Biochemist: The target is microsomal glutathione S-transferase 1, with this sequence: MADLAQLMENEVLMAFASYTTIVLSKMMFMSTATAFYRLTRKVFANPEDCASFGKGENAKKYLRVDDRVERVRRAHLNDLENIVPFLGIGLLYSLSGPDLSTAVLHFRLFVGARIYHTISYLLPLPQPNRALAFFVGYGVTLSMAYRLLKTRLYL

The starting minibinder is: DEIEELKAGIKALESLLKMTEDKYNNPNASEDDKIDYIFAKILVKGSIAILEIELEKAIERKIKAEQ

Predicted structure:
Amino acid sequence: MADLAQLMENEVLMAFASYTTIVLSKMMFMSTATAFYRLTRKVFANPEDCASFGKGENAKKYLRVDDRVERVRRAHLNDLENIVPFLGIGLLYSLSGPDLSTAVLHFRLFVGARIYHTISYLLPLPQPNRALAFFVGYGVTLSMAYRLLKTRLYL
Amino acid sequence: DEIEELKAGIKALESLLKMTEDKYNNPNASEDDKIDYIFAKILVKGSIAILEIELEKAIERKIKAEQ
Repeated sequence: MADLAQLMENEVLMAFASYTTIVLSKMMFMSTATAFYRLTRKVFANPEDCASFGKGENAKKYLRVDDRVERVRRAHLNDLENIVPFLGIGLLYSLSGPDLSTAVLHFRLFVGARIYHTISYLLPLPQPNRALAFFVGYGVTLSMAYRLLKTRLYL
Repeated sequence: DEIEELKAGIKALESLLKMTEDKYNNPNASEDDKIDYIFAKILVKGSIAILEIELEKAIERKIKAEQ
């Protein structure tokens, strides 16, 4: 059947698949970073995780909230809030027949903005670096949504 | 121009890499801060590698278009 081969010939869709793979891999990196911080700082959210480090009252000291773990978790939550809409709107936009150059610009800006947002959390960079990274990615997603609705509005 | 934009992006990321390395090598940096800088360094180096691939592809497209 030619259906898969036809999809693989769609350059916009292949670009979207590439940038989606990058940004989803980056989002998975956030889960890895959180686990690394919890283990190295001995900070756990669940009592059963603390048992490896002590008995009774000694283990309870590891059931706590840590500022560095929470910073990474907030960055990861912000990824979920922004990447999920990008996946849905970006896929539909890719299938709507946009110009390749314009589409690649949108995907590159979104992925770059999300990576820069995380870097801005980690170093940290002074504001407004993190805020700008957020608004660039958010604005790009809205741009794709606007372009899609302008041509495909069902009302 | 796409090629010049990619080159500018790579230069900006190389500057960010140097900043990240300078923060890591600061004698006042705590061990916890250094872990943050390692993760940031991974992301910066990965981004440079990606943009270098995109730059190579953009150059190839330009050469083919001129043939």

Structural biologist: Every structure and outcome here is a computed prediction, not a laboratory measurement.

Biochemist: The first trial is S30->G/Y37->I/F39->L/L43->K. Binder S30 grazes target R68, and binder Y37 rests on target L123. Binder F39 covers target F29, A33, F36 and Y37, while binder L43 meets target F29, T118 and I119. Does this raise binding?

Structural biologist: It doesn't; predicted binding falls sharply, and the binder has no reliable placement. A lysine among hydrophobic residues is a plausible cause, though no mutation is isolated. The starting design remains our reference.

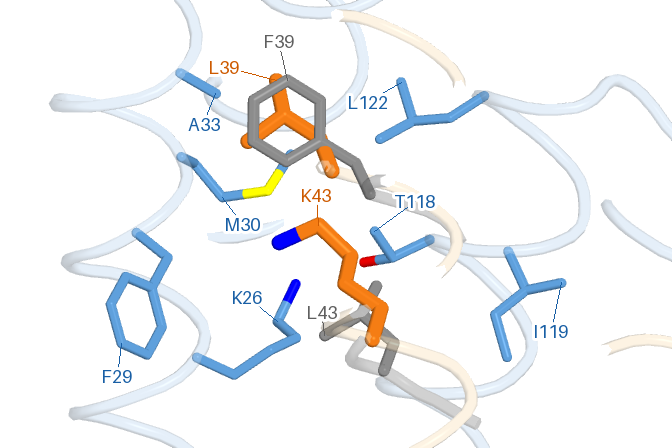
Binder L43->K/F39->L near target F29, A33, T118 and I119, with old side chains gray, new ones orange and target residues blue. These views use one predicted model apiece and draw its polar contacts as dashes; the text follows the consensus of the predictions, so the two can differ.

Biochemist: Binder D32 forms a salt bridge with target R41 and touches target R68. Would you expect D32->Y to destabilise the complex?

Structural biologist: Yes, the modelled complex is destabilised. Tyrosine touches both arginines but cannot form the salt bridge, and binder D36 loses some contacts too. This basic patch probably prefers a negative charge.

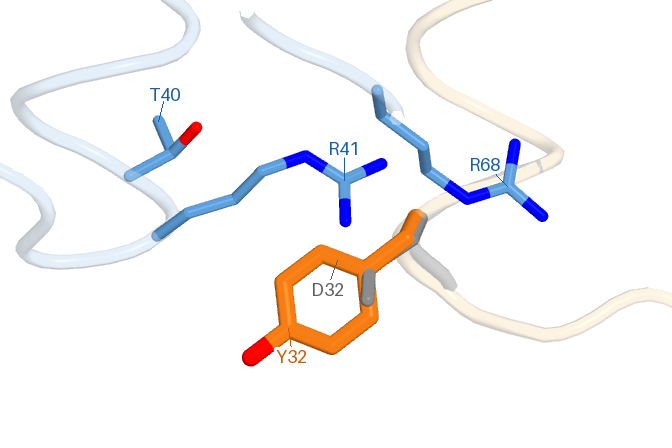
Binder D32->Y beside target T40, R41 and R68.

Biochemist: Take M19->W/D33->R/Y37->H/A40->L. Binder M19 skims target L123 and L125, and binder D33 pairs with target R68. Binder Y37 and A40 contact target L123, with A40 also against target L122. Does this reduce binding?

Structural biologist: Yes, it is predicted to reduce it greatly, leaving no dependable pose. The new arginine may repel target R68, and leucine may crowd the alanine's site, but their effects can't be separated.

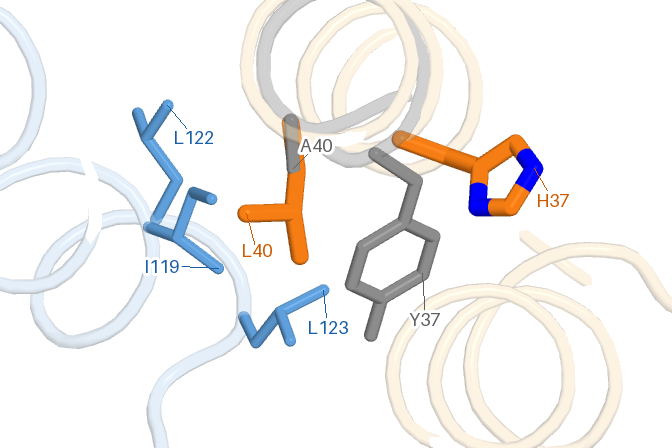
Binder A40->L/Y37->H, overlaid on the reference pose, with target I119, L122 and L123.

Biochemist: Binder L51, in the second helix, has no consistent target contact. Does L51->T make the association less stable?

Structural biologist: No, the predicted association becomes more stable, and this becomes the reference. Threonine makes no steady contact either. Binder E54 now packs against target R108, although binder R61 also brings a like charge near it. Any benefit seems indirect.

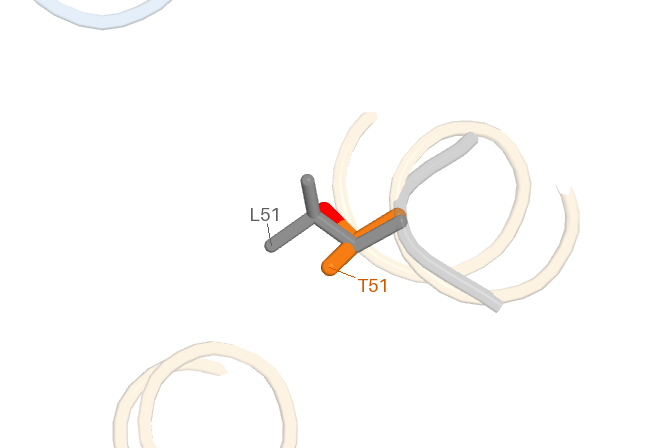
Binder L51->T, with no target residue close enough to show.

Biochemist: Binder N28 sits in the loop, without a lasting target contact. Does N28->S strengthen binding?

Structural biologist: No, computed binding stays about the same. Serine doesn't engage the target either, so this polar swap probably has little to alter. It isn't kept.

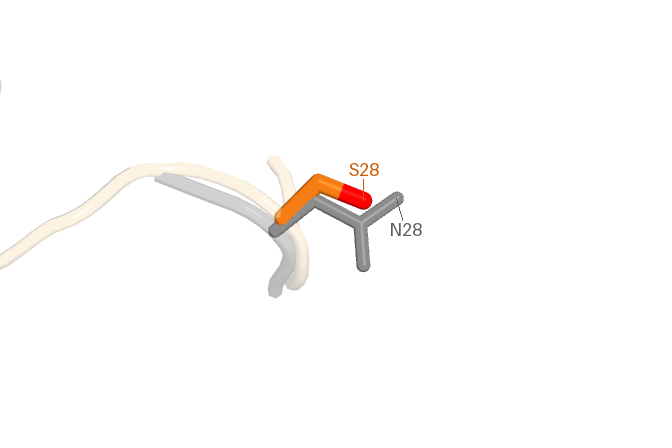
Binder N28->S, with no target residue within drawing range.

Biochemist: In A12->G/A29->S/V44->I/E66->Q, only binder V44 starts with a steady partner, target I119. Would this help or hurt the interaction?

Structural biologist: Neither, really, in the prediction. Isoleucine keeps that hydrophobic contact, suggesting room for a slightly larger side chain, and the other positions remain uninvolved. The reference stands.

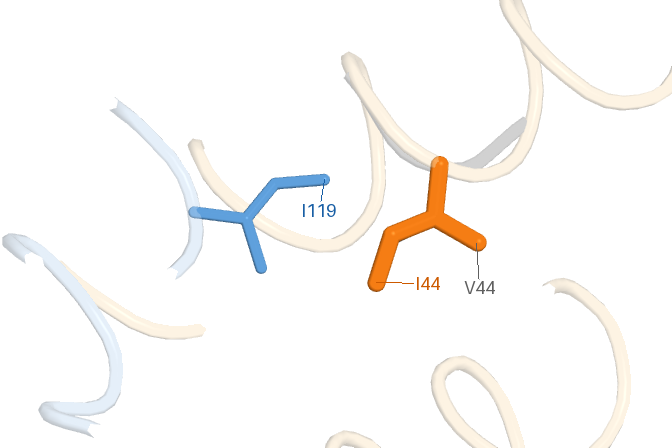
Binder V44->I beside target I119.

Biochemist: Binder K41, in the second helix, has no regular partner on the target. Say whether K41->M raises binding.

Structural biologist: It doesn't; predicted binding is flat. The new methionine finds no partner either. Binder M19 settles against target L125 without evident benefit, and the mutation is dropped.

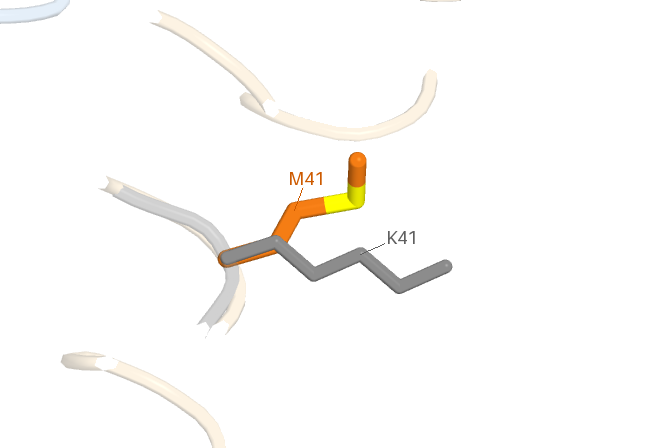
Binder K41->M, with no target residue near enough to appear.

Biochemist: Next is L6->Q/I35->V/I50->V/E54->D. Binder L6 touches target R108, binder I35 meets target F36 and Y37, and binder I50 meets target I22. Binder E54 lies against target Y19 and R108, with a hydrogen bond and a salt bridge respectively. Would you expect destabilisation?

Structural biologist: Yes, the complex is predicted to be less stable. Both valines retain their partners, but glutamine only brushes target R108, and aspartate keeps the polar bonds without the packing. Thinner packing overall may be responsible.

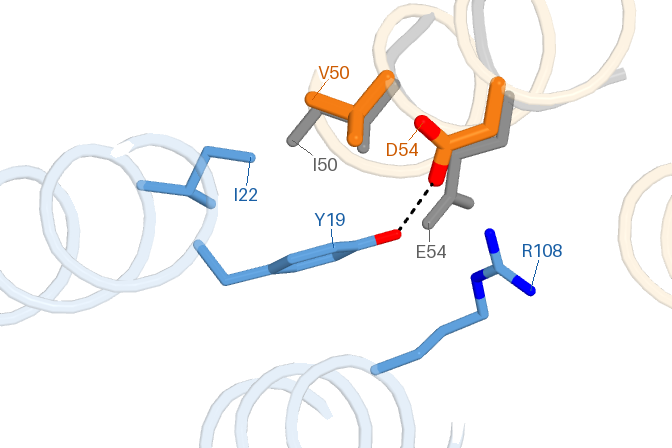
Binder E54->D/I50->V with target Y19, I22 and R108.

Biochemist: D22->N/A29->S/K41->I/T51->L changes only binder residues lacking steady target contacts. Does it reduce binding?

Structural biologist: Yes, predicted binding drops steeply. The replacements make no steady contacts, yet packing is lost between binder K23 and target L123, and between binder E54 and target R108. Restoring leucine probably undoes the earlier gain, but the contacts don't explain so large a drop.

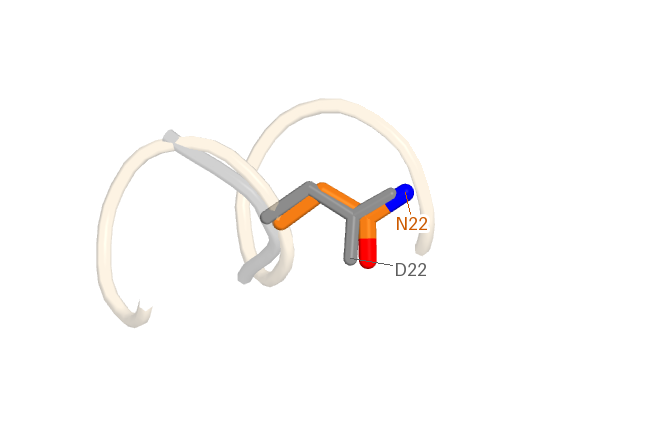
Binder D22->N, with no target residue close enough to draw.

Biochemist: Return to binder I35, against target F36 and Y37. Does I35->V alone make the association less stable?

Structural biologist: No, modelled stability is about the same, so the reference stays. Valine still reaches both rings. The earlier loss involving this mutation therefore probably came from its companions or the combination.

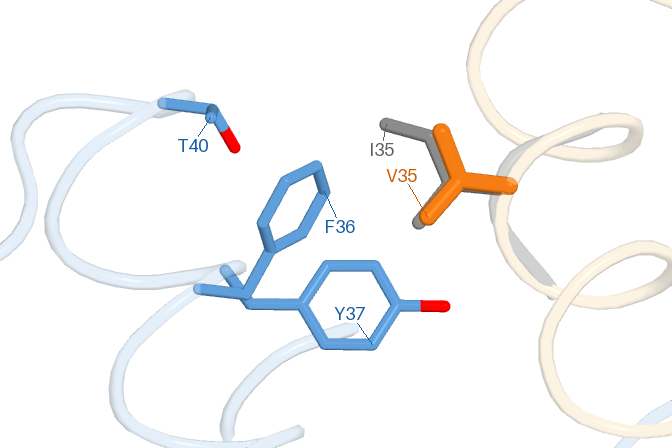
Binder I35->V beside target F36, Y37 and T40.

Biochemist: Binder E54 has that hydrogen bond to target Y19 and salt bridge to target R108. Does E54->I strengthen binding?

Structural biologist: No, expected binding stays about the same, and glutamate is retained. Isoleucine only packs against target Y19, and binder L6 loses target R108. Those polar bonds seem dispensable, perhaps because hydrophobic contact with the ring compensates.

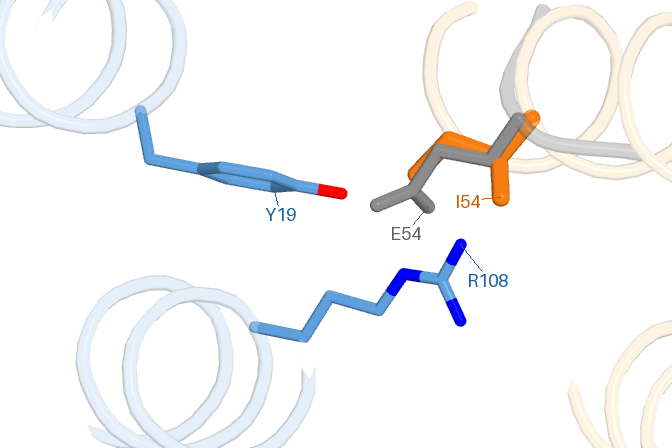
Binder E54->I with target Y19 and R108.

Biochemist: Consider L6->Y/K23->R/S30->E/F39->Y. Binder L6 and K23 rest on target R108 and L123 respectively, binder S30 grazes target R68, and binder F39 covers target F29, A33, F36 and Y37. Would this help or hurt?

Structural biologist: Hurt, and badly, by the prediction. Binder Y6 hydrogen-bonds to target R108, binder R23 bonds to the backbone of target L123 and P124, and binder E30 pairs with target R68. However, binder Y39 trades target F36 and Y37 for M30, while binder E2 and D36 lose their salt bridges. The new polar bonds apparently can't offset the disruption.

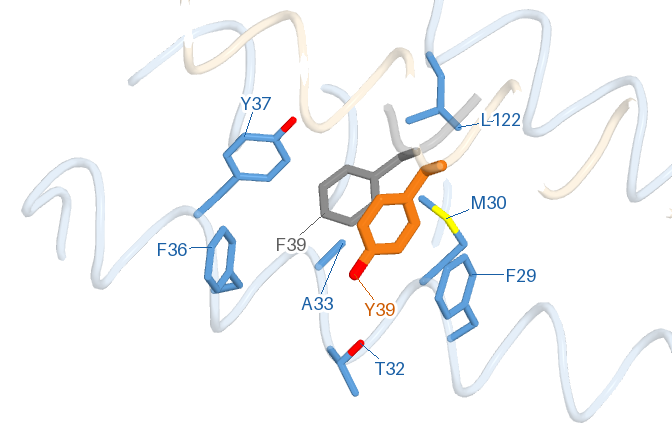
Binder F39->Y among target F29, M30, A33, F36 and Y37.

Biochemist: Now E5->F/D36->E/F39->I/E54->D. Binder E5 has no steady partner. Binder D36 hydrogen-bonds to target Y37, pairs with target R68 and touches target L122. Binder F39 covers the aromatic patch, and binder E54 holds target Y19 and R108. Say whether this raises binding.

Structural biologist: It doesn't; it lowers predicted binding. Binder F5 gains target L105, R108 and L109, and binder D54 keeps the polar bonds. But binder E36 merely leans on target Y37 and R68, and binder I39 exchanges target F36 and Y37 for L122. Losses around target Y37 may outweigh the gains.

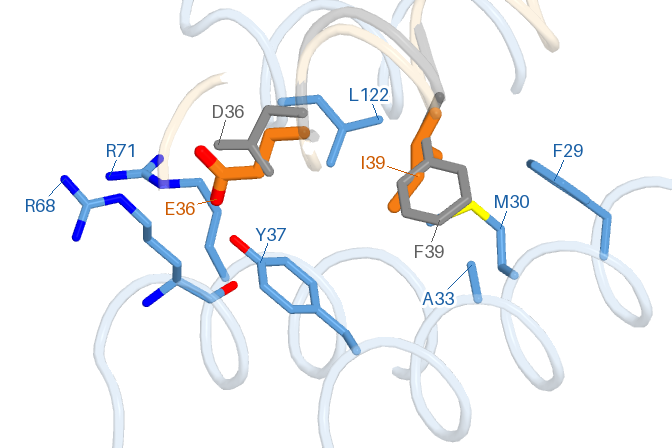
Binder F39->I/D36->E near target F29, A33, Y37, R68 and L122.

Biochemist: Binder K23, in the first helix, lies against target L123. Would you expect K23->V to destabilise the complex?

Structural biologist: Yes, the modelled complex is strongly destabilised. Valine loses that contact, and binder A40 loses target L122, although binder Y37 gains a hydrogen bond to the backbone of target L123. Lysine's reach probably matters, and beta-branched valine is also less suited to a helix.

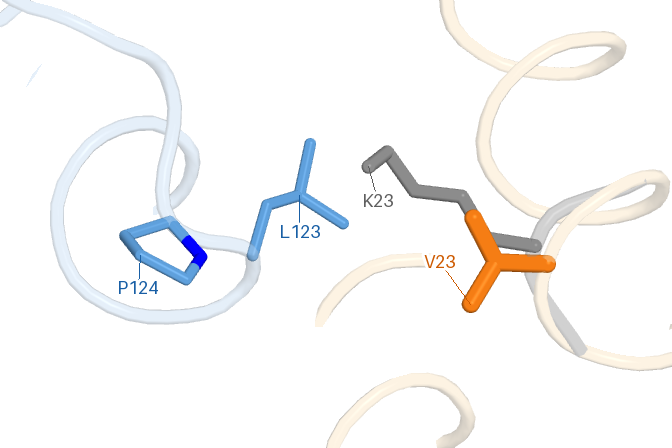
Binder K23->V near target L123 and P124.

Biochemist: Binder T51 has no persistent target contact. Does T51->V reduce binding?

Structural biologist: Yes, computed binding is reduced. Valine finds no partner, binder E54 stops packing against target R108, and binder R61 leaves that arginine's vicinity. Valine resembles threonine in shape, and leucine also fares worse, so the hydroxyl probably matters, though the contacts don't show how.

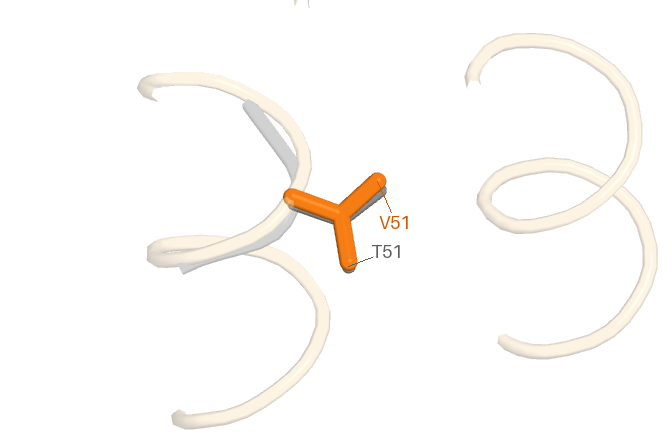
Binder T51->V, with no target residue near enough to show.

Biochemist: Back to binder D36, bonded to target Y37 and R68 and touching target L122. Does D36->E alone make the association less stable?

Structural biologist: Yes, the predicted association becomes less stable. Glutamate keeps the salt bridge and touches target Y37, but loses the hydrogen bonds and the contact with target L122. With charge unchanged, the extra methylene probably spoils the geometry.

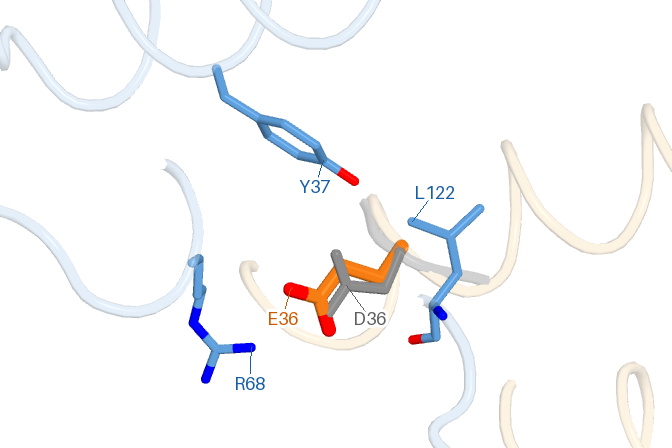
Binder D36->E with target Y37, R68 and L122.

Biochemist: Binder A40 nestles against target L122 and L123. Does A40->F strengthen binding?

Structural biologist: No, predicted binding gets much weaker, and no convincing bound arrangement emerges. There is probably no room for a ring, which also fits the poor result of the variant carrying leucine here.

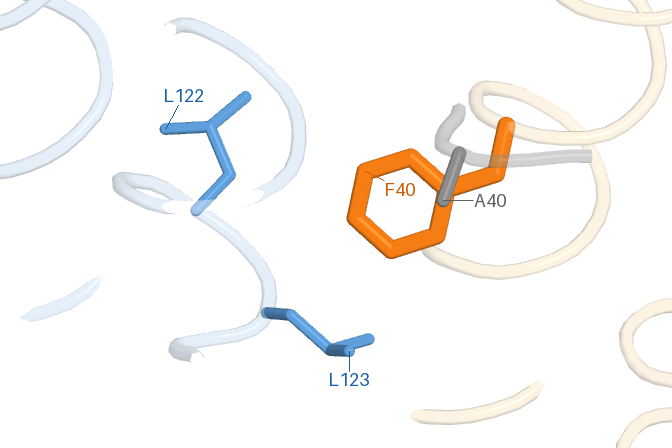
Binder A40->F beside target L122 and L123.

Biochemist: Take L6->R/K23->F/D32->N/V44->A. Binder L6, K23 and V44 touch target R108, L123 and I119 respectively, and binder D32 pairs with target R41. Would this help or hurt?

Structural biologist: It is predicted to hurt severely, with the binder's position left uncertain. Arginine near target R108, a neutralised aspartate and less bulk against target I119 could all contribute, as could replacing the lysine.

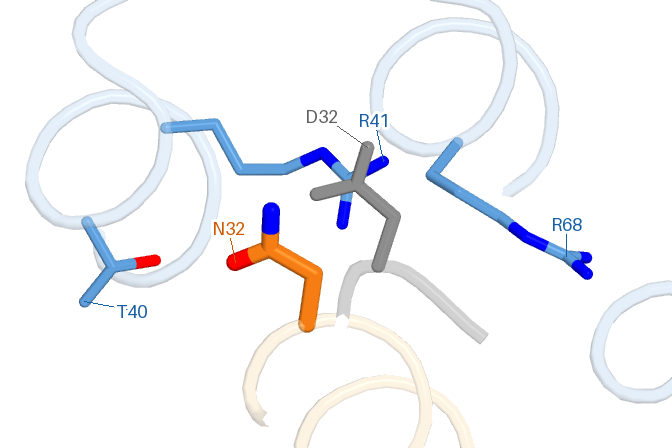
Binder D32->N near target T40, R41 and R68.

Biochemist: In K7->R/M19->Y/D22->N/L43->F, binder K7 and D22 lack steady partners, binder M19 skims target L123 and L125, and binder L43 meets target F29, T118 and I119. Say whether this raises binding.

Structural biologist: It does in the prediction, and all four mutations are kept. Binder F43 retains leucine's partners and adds target K26, M30, I115 and L122. Binder Y19 settles onto target L123 and L125, while binder K23 switches from packing against target L123 to hydrogen-bonding with its backbone. Binder R7 and N22 make no steady contacts. Fuller aromatic packing is the likely explanation, though neither ring is tested alone.

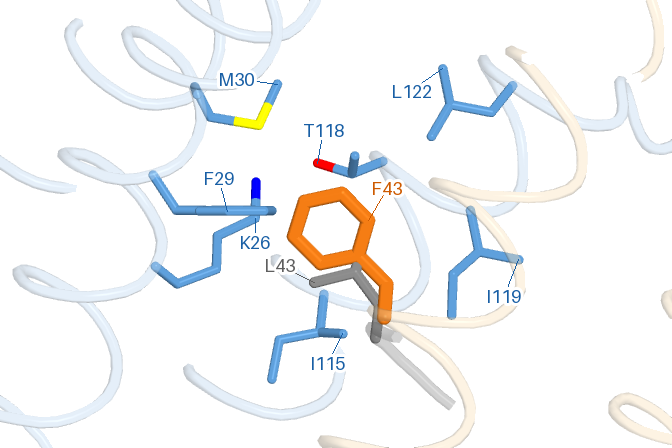
Binder L43->F among target K26, F29, M30, I115, T118, I119 and L122.

Biochemist: Which design is best overall?

Structural biologist: That one, carrying K7->R/M19->Y/D22->N/L43->F/L51->T. It has a confidently modelled interface and is predicted to bind far better than the start. Its sequence is: DEIEELRAGIKALESLLKYTENKYNNPNASEDDKIDYIFAKIFVKGSIAITEIELEKAIERKIKAEQ

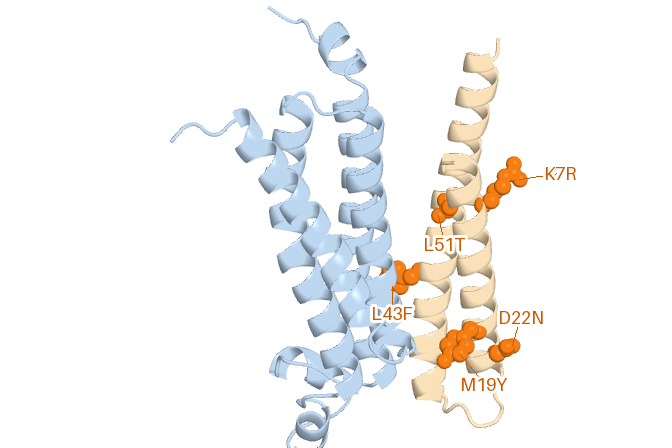
The final complex, with the target pale blue, the binder pale orange and side chains that differ from the start as orange spheres.

Biochemist: What does this target want from a binder?

Structural biologist: The predictions favor a hydrophobic face on the binder's second helix, with F39 and F43 around target F29 and a small A40 against target L122 and L123. Beside it, they favor acidic binder D32, D33 and D36 facing target R41 and R68, with aspartate's length at 36 suiting hydrogen bonds to target Y37. Binder Y19 and long-reaching K23 cover the region around target L123, and threonine is preferred at binder position 51, apparently indirectly. Support for binder Y19, D33, F39 and F43 comes only from contacts and combined mutations.

Binder positions 35, 44 and 54 tolerate some change. The predictions argue against bulk at binder position 40, valine at 23, losing the acid at 32, lengthening it at 36, purely hydrophobic residues at 51 and, less certainly, a charge at 43.